User: The target is a six-bladed beta-propeller from Bacteroides.

Target sequence: FYNYEHKVYFSNPYQNEVYEVRTDSLRVAYRWDFGKDNFDLKEYGFTLLEDQKVEEYKLMLQYLRDSTVPYFLCDQYQNDKFYYIMLVFGLKHSKNLFYRKEDGKSFFFEKTTEDIHFEPLAFNEDFLTCIVFNEDFPNYEKVLPPEEYKKLEERLEDDNPCLIKFYFK

Starting minibinder: RDYDVEIYEDDDGNTVVEVEYESGENEIEVIYYKNEHGSELEAYDKKKGIRIPRSHTRDLAYALAGSDDPDEMVEFQEAWIEYYV

Predicted complex (target, then binder):
Amino acid sequence: FYNYEHKVYFSNPYQNEVYEVRTDSLRVAYRWDFGKDNFDLKEYGFTLLEDQKVEEYKLMLQYLRDSTVPYFLCDQYQNDKFYYIMLVFGLKHSKNLFYRKEDGKSFFFEKTTEDIHFEPLAFNEDFLTCIVFNEDFPNYEKVLPPEEYKKLEERLEDDNPCLIKFYFK
Amino acid sequence: RDYDVEIYEDDDGNTVVEVEYESGENEIEVIYYKNEHGSELEAYDKKKGIRIPRSHTRDLAYALAGSDDPDEMVEFQEAWIEYYV
Repeated sequence: FYNYEHKVYFSNPYQNEVYEVRTDSLRVAYRWDFGKDNFDLKEYGFTLLEDQKVEEYKLMLQYLRDSTVPYFLCDQYQNDKFYYIMLVFGLKHSKNLFYRKEDGKSFFFEKTTEDIHFEPLAFNEDFLTCIVFNEDFPNYEKVLPPEEYKKLEERLEDDNPCLIKFYFK
Repeated sequence: RDYDVEIYEDDDGNTVVEVEYESGENEIEVIYYKNEHGSELEAYDKKKGIRIPRSHTRDLAYALAGSDDPDEMVEFQEAWIEYYV
């Protein structure tokens, strides 16, 4: 679920449709379309849309060894500038997709150019919040002021979870 | 399979399901916490000293959230670990 312009949106991670939530119904608001790369549960004979059974989950994992399509579509959000989605692929990798509303351009990446894992937890119109991975700590020196980098070092040494805000420009 | 399984309630009232797998190069630990208000999933490779990214466990977390049976939660976690390694 997410809120945008006083509407509530819902998406199932195994479906490409995004629904607007209404009092007694769901209405398709938009859909992600990857063409031939769209994931189709019926092709695999699964009913993964509701309470999953262990047997179906195991079969899905088996098919994922041979699949190159994004099969789990999560962390969806929109603001005035972007639609966002996290795409999970088989073989233990994922990518961020930002679809810019202004011109329809897509930005598709796992890590920043500074080699920092980019995994948003929350969004608003001005910024998004990402979790800090300990293994990325050295690379944050490239993007943080020295005083903020020192604070980050101190928090990570205490095993505290750390969040970083990334502001939209 | 060499899975170590623990199921218990913690001091905060969570049902906790821990599954650990050890092999020559990996020591995978998956910890799921669930209560009436929500859930949390953590995964580590303890021999490599890393936390497994949330993006790599998103489908497992989704499956676990739909279960109310700790034994079933163990089965989901074991299946995911076998796939991950």

Model: All structures and changes in binding here are computed predictions, unconfirmed by measurement.

User: What do P53K, A79Y and W80F do to the binder?

Model: Predicted binding is greatly reduced, and the mutant cannot be placed reliably. In the starting design, our template, Pro53 rests on target Phe133, Ala79 meets target Tyr57 and Lys58, and Trp80 only grazes the target. Tyrosine may be too bulky at 79, though no substitution is isolated.

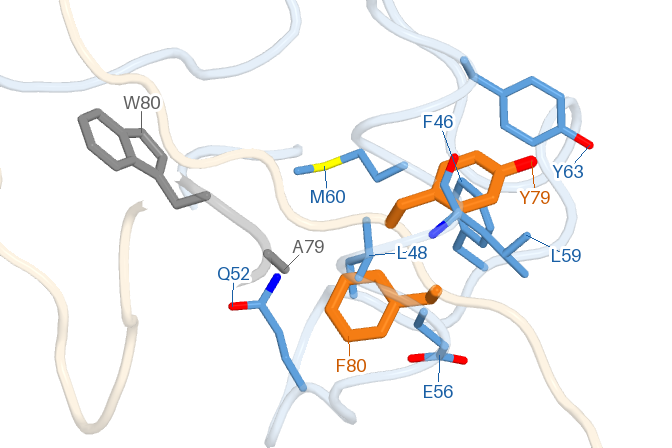
A79Y and W80F overlaid on the template's pose near target Gln52, Glu56 and Met60, with old side chains gray, new ones orange and target residues blue. The close-ups each come from a single predicted structure, whose polar contacts are dashed; the text counts only contacts that most of the models share.

User: And R54V, F76S and Y84R?

Model: This mutant scores far below the template, with no dependable pose. Binder Arg54 lies against target Leu121, Phe76 covers target Lys53, Val54 and Tyr57, and Tyr84 contacts target Lys92. Serine probably leaves that broad patch uncovered, while arginine may repel Lys92.

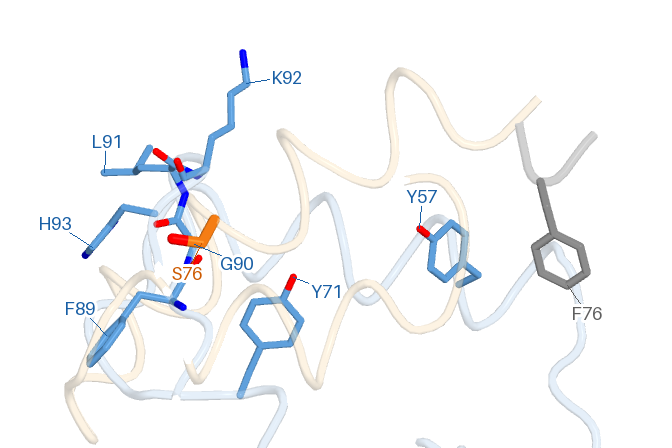
F76S overlaid on the template's pose, with target Tyr57, Tyr71 and Leu91.

User: What about Y62I, F76Y and W80Y?

Model: Predicted affinity decreases. Binder Ile62 keeps target Phe72 and reaches Leu49, but loses the tyrosine's contacts with Pro13 and Tyr14. Binder Tyr76 adds a hydrogen bond to the backbone of target Gln52, and position 80 stays marginal. Binder Arg58, Asp59 and Tyr83 also shed contacts, so lost packing may outweigh the new bond.

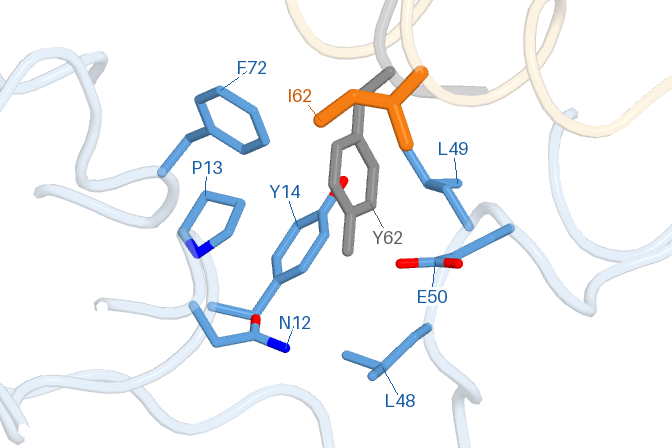
Y62I with target Pro13, Tyr14, Leu49 and Phe72.

User: How do R58Y, Y62T and Y84D fare?

Model: They underperform badly in silico, leaving the binding mode uncertain. The template's Arg58 lies along target Phe72 and Cys74 and forms a salt bridge with Asp75, which tyrosine cannot do. Threonine also offers less surface at binder position 62.

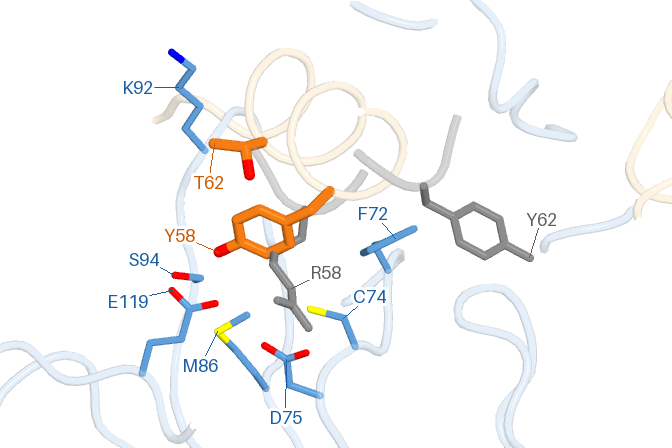
R58Y and Y62T with target Phe72, Cys74 and Asp75.

User: Suppose the substitutions are L60S, A79V and Y84D.

Model: Predicted affinity decreases sharply, and no reliable complex emerges. Binder Leu60 only brushes target Tyr57, so it may matter more for the binder's own fold. Branched valine could crowd the same tyrosine from position 79, and aspartate removes the ring beside target Lys92.

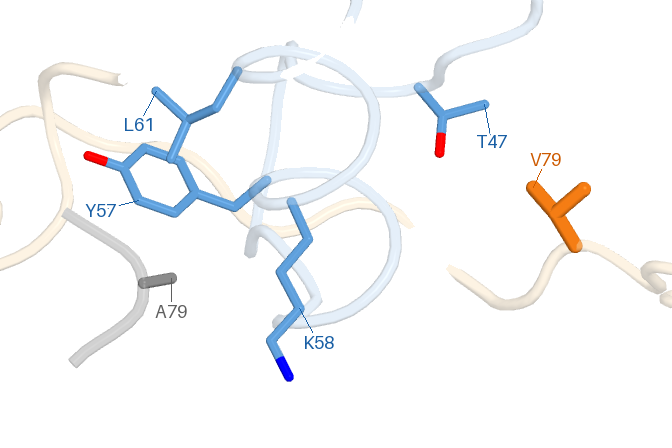
A79V overlaid on the template's pose, with target Tyr57, Lys58 and Leu61.

User: What happens with R58K, F76L and Y84N?

Model: Predicted binding is essentially unchanged, and the template stays. Binder Lys58 preserves the salt bridge to target Asp75. Leu76 still covers target Val54 and Tyr57, though not Lys53, and Asn84 keeps both the packing and the backbone hydrogen bond with target Lys92. Binder Asp59 gains a hydrogen bond to target Tyr57. The replacements appear to do much the same jobs.

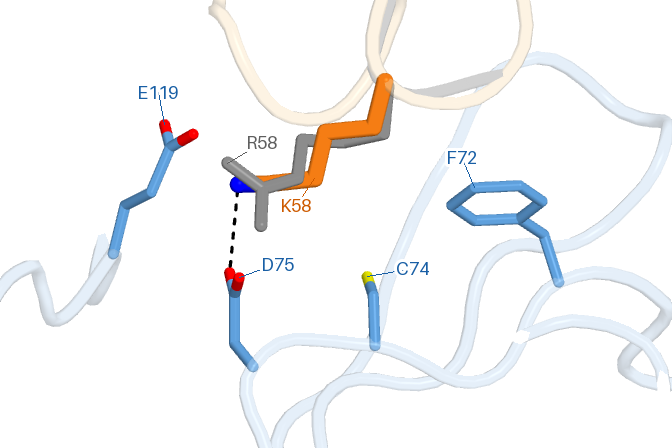
R58K with target Phe72, Cys74 and Asp75.

User: And P53Y, Y62R and Y83H?

Model: This mutant outperforms the template in silico and replaces it. Where proline touched only target Phe133, binder Tyr53 also meets His117 and Asp136 and hydrogen-bonds to Glu135 and Asp136. A ring with a hydroxyl seems well suited to this aromatic and acidic patch. Nearby, binder Gly49 and Arg51 gain backbone hydrogen bonds to target Asn134.

Binder Arg62 keeps target Pro13 and Phe72, trading Tyr14 for Leu49. His83 keeps target Leu61, adds Gln62 and makes a backbone hydrogen bond with Arg65. The contacts point toward Tyr53, but the credit cannot be divided.

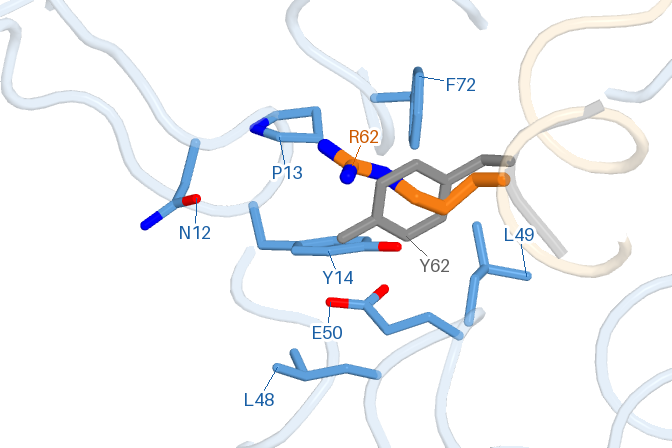
Y62R with target Pro13, Tyr14, Leu49 and Phe72.

User: From that template, what do R54I, E72Q and F76L do?

Model: Predicted binding is strongly reduced, with no trustworthy pose. In this template, binder Arg54 forms a salt bridge with target Asp75 and a backbone hydrogen bond with Glu119. Binder Glu72 hardly reaches the target and Leu76 was tolerated earlier, so suspicion falls on losing the arginine.

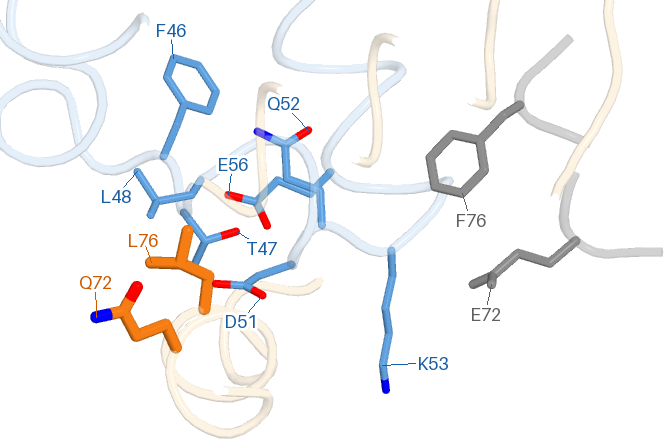
F76L and E72Q overlaid on the template's pose, with target Asp51, Gln52 and Lys53.

User: How about R54N, L60V and F76D?

Model: The mutant scores far below the template and has no settled position. Asparagine cannot form the salt bridge to target Asp75. Binder Leu60, which now both contacts and hydrogen-bonds to target Tyr57, becomes shorter, and Asp76 would put a charge against target Val54 and Tyr57. Any of these could be costly.

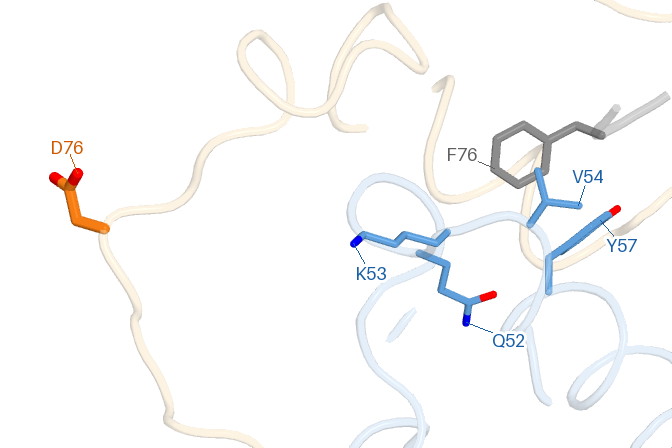
F76D overlaid on the template's pose, with target Lys53, Val54 and Tyr57.

User: What of R54H, D59V and L60A?

Model: Predicted affinity decreases steeply, and the pose is unresolved. Histidine lacks the reach and dependable charge of binder Arg54, and alanine probably gives up packing against target Tyr57. Binder Asp59 touches only target Leu49, so its contacts say little about valine.

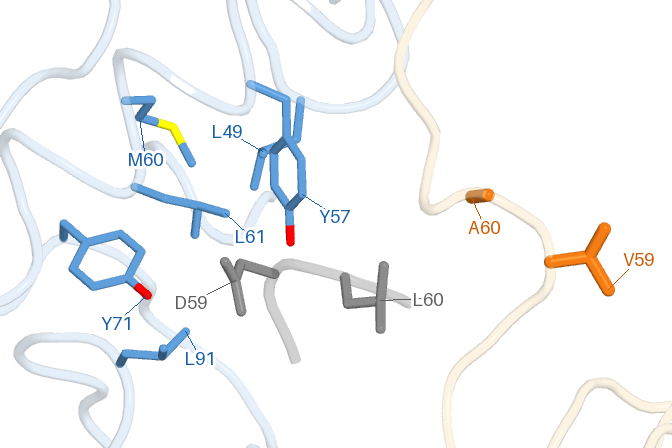
D59V and L60A overlaid on the template's pose, with target Leu49, Tyr57 and Tyr71.

User: What comes of G49S, R58D and R62D?

Model: Predicted binding is reduced. Binder Asp58 still touches target Phe72 and Cys74, but loses Val88 and sets a negative charge beside Asp75, likely turning attraction into repulsion. Binder Asp62 loses target Pro13, while Ser49 keeps the backbone hydrogen bond to target Asn134. Binder Glu75 also ends up near a like charge, target Glu55.

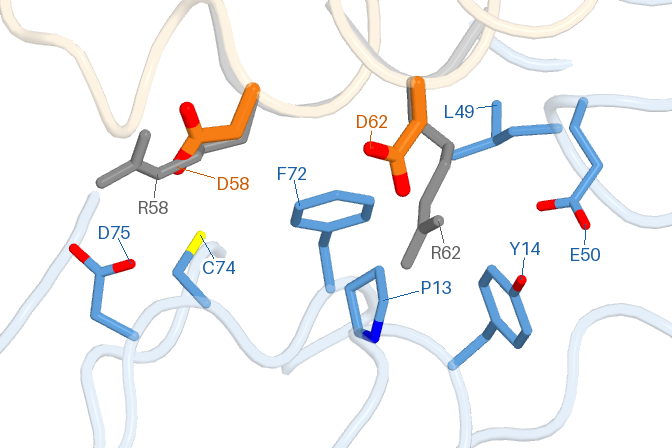
R62D and R58D with target Pro13, Phe72 and Asp75.

User: And Y53I, R58Q and F76A?

Model: They underperform by a wide margin in silico, without a credible pose. Isoleucine cannot make binder Tyr53's side-chain hydrogen bonds, glutamine lacks the charge to pair with target Asp75, and alanine offers little to target Val54 and Tyr57. Several anchors probably weaken together.

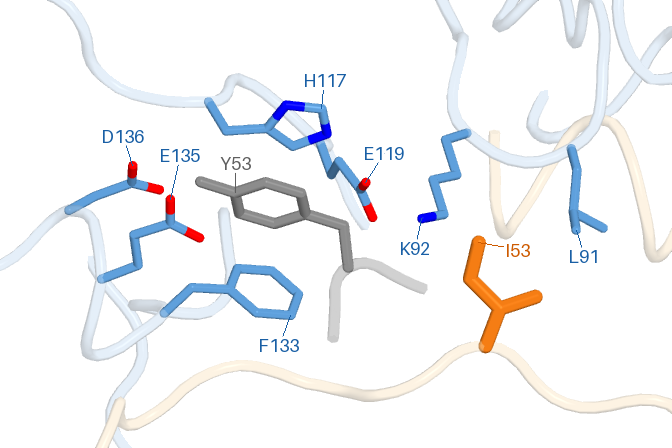
Y53I overlaid on the template's pose, with target His117, Phe133, Glu135 and Asp136.

User: What is the effect of D59E, A63S and E72N?

Model: Predicted binding is heavily reduced, and the placement is uncertain. The old contacts are modest: binder Asp59 meets target Leu49, Ala63 meets target Tyr57, and Glu72 skims target Val54. They do not explain so large a drop.

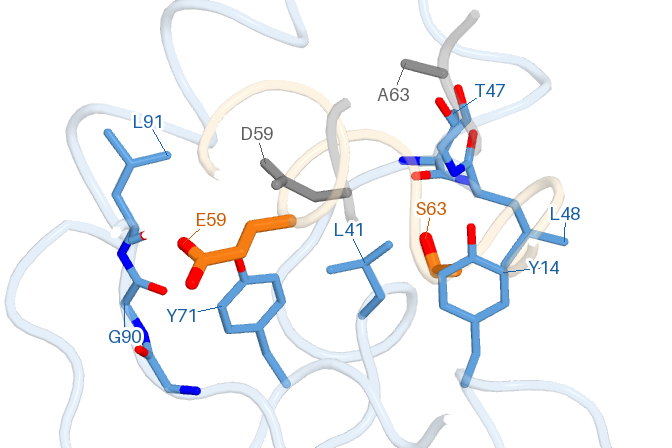
D59E and A63S overlaid on the template's pose, with target Leu49 and Tyr71.

User: What about G49S, L60Y and G66L?

Model: This mutant scores far below the template, with no convincing complex. Binder Ser49 was compatible with a pose before, which suggests the trouble is added bulk, either at 60 beside target Tyr57 or at 66, where glycine just skirts target Glu50.

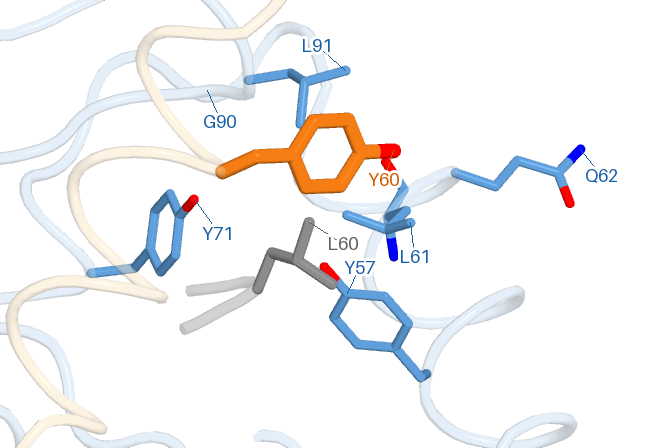
L60Y overlaid on the template's pose, with target Tyr57, Leu61 and Tyr71.

User: And R1M, D59T and E78K?

Model: Predicted affinity increases, and this mutant becomes the template. Where aspartate touched only target Leu49, binder Thr59 hydrogen-bonds to Tyr57 and nestles among Tyr57, Met60, Tyr71 and Phe72. A small, uncharged side chain with both a methyl and a hydroxyl plausibly suits this largely aromatic pocket. Binder Arg54 gains a hydrogen bond to the backbone of target Pro120, while His56 loses one to target Lys92. Binder positions 1 and 78 make no lasting contact, so D59T is the likeliest cause, though it is not isolated.

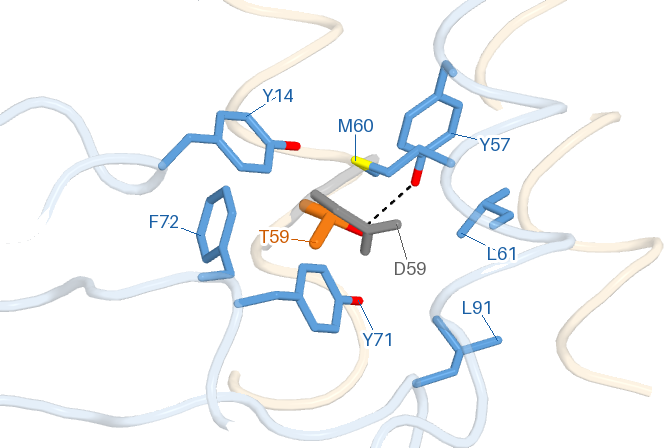
D59T with target Tyr57, Met60, Tyr71 and Phe72.

User: Which design comes out best?

Model: That last mutant, carrying R1M, P53Y, D59T, Y62R, E78K and Y83H. It scores far above the start, and its interface is predicted with confidence.

Final sequence: MDYDVEIYEDDDGNTVVEVEYESGENEIEVIYYKNEHGSELEAYDKKKGIRIYRSHTRTLARALAGSDDPDEMVEFQKAWIEHYV

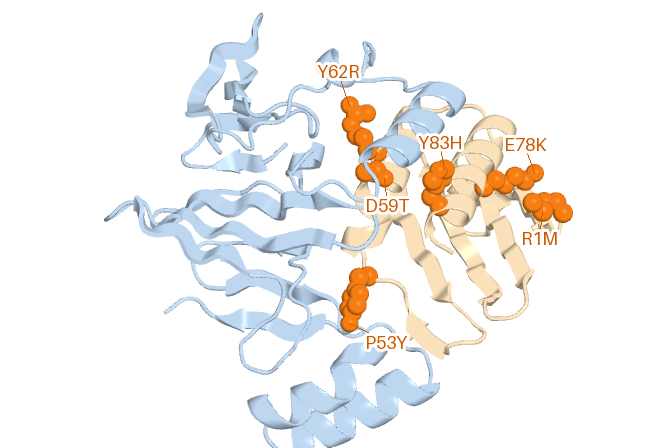
The final complex, with the target pale blue, the binder pale orange and side chains that differ from the start as orange spheres.

User: What does this target want from a binder?

Model: The predictions favor tyrosine at binder position 53, against target Phe133, Glu135 and Asp136. In the first helix, they favor arginine at 54, a positive charge at 58 for target Asp75, threonine at 59 in the aromatic pocket, leucine at 60, and a long side chain such as arginine at 62, reaching target Pro13 and Phe72. Binder Ser55 supplies hydrogen bonds to target Ser94 and Glu119.

In the second helix, they favor a sizeable hydrophobic residue at 76 and alanine at 79, both against target Tyr57. Histidine fits at 83, and tyrosine or asparagine at 84.

Since the substitutions come in groups, the cautions are inferences: avoid replacing binder Arg54 or Leu60, removing the positive charge at 58, shortening 62, putting small or charged residues at 76, enlarging 79, or charging 84.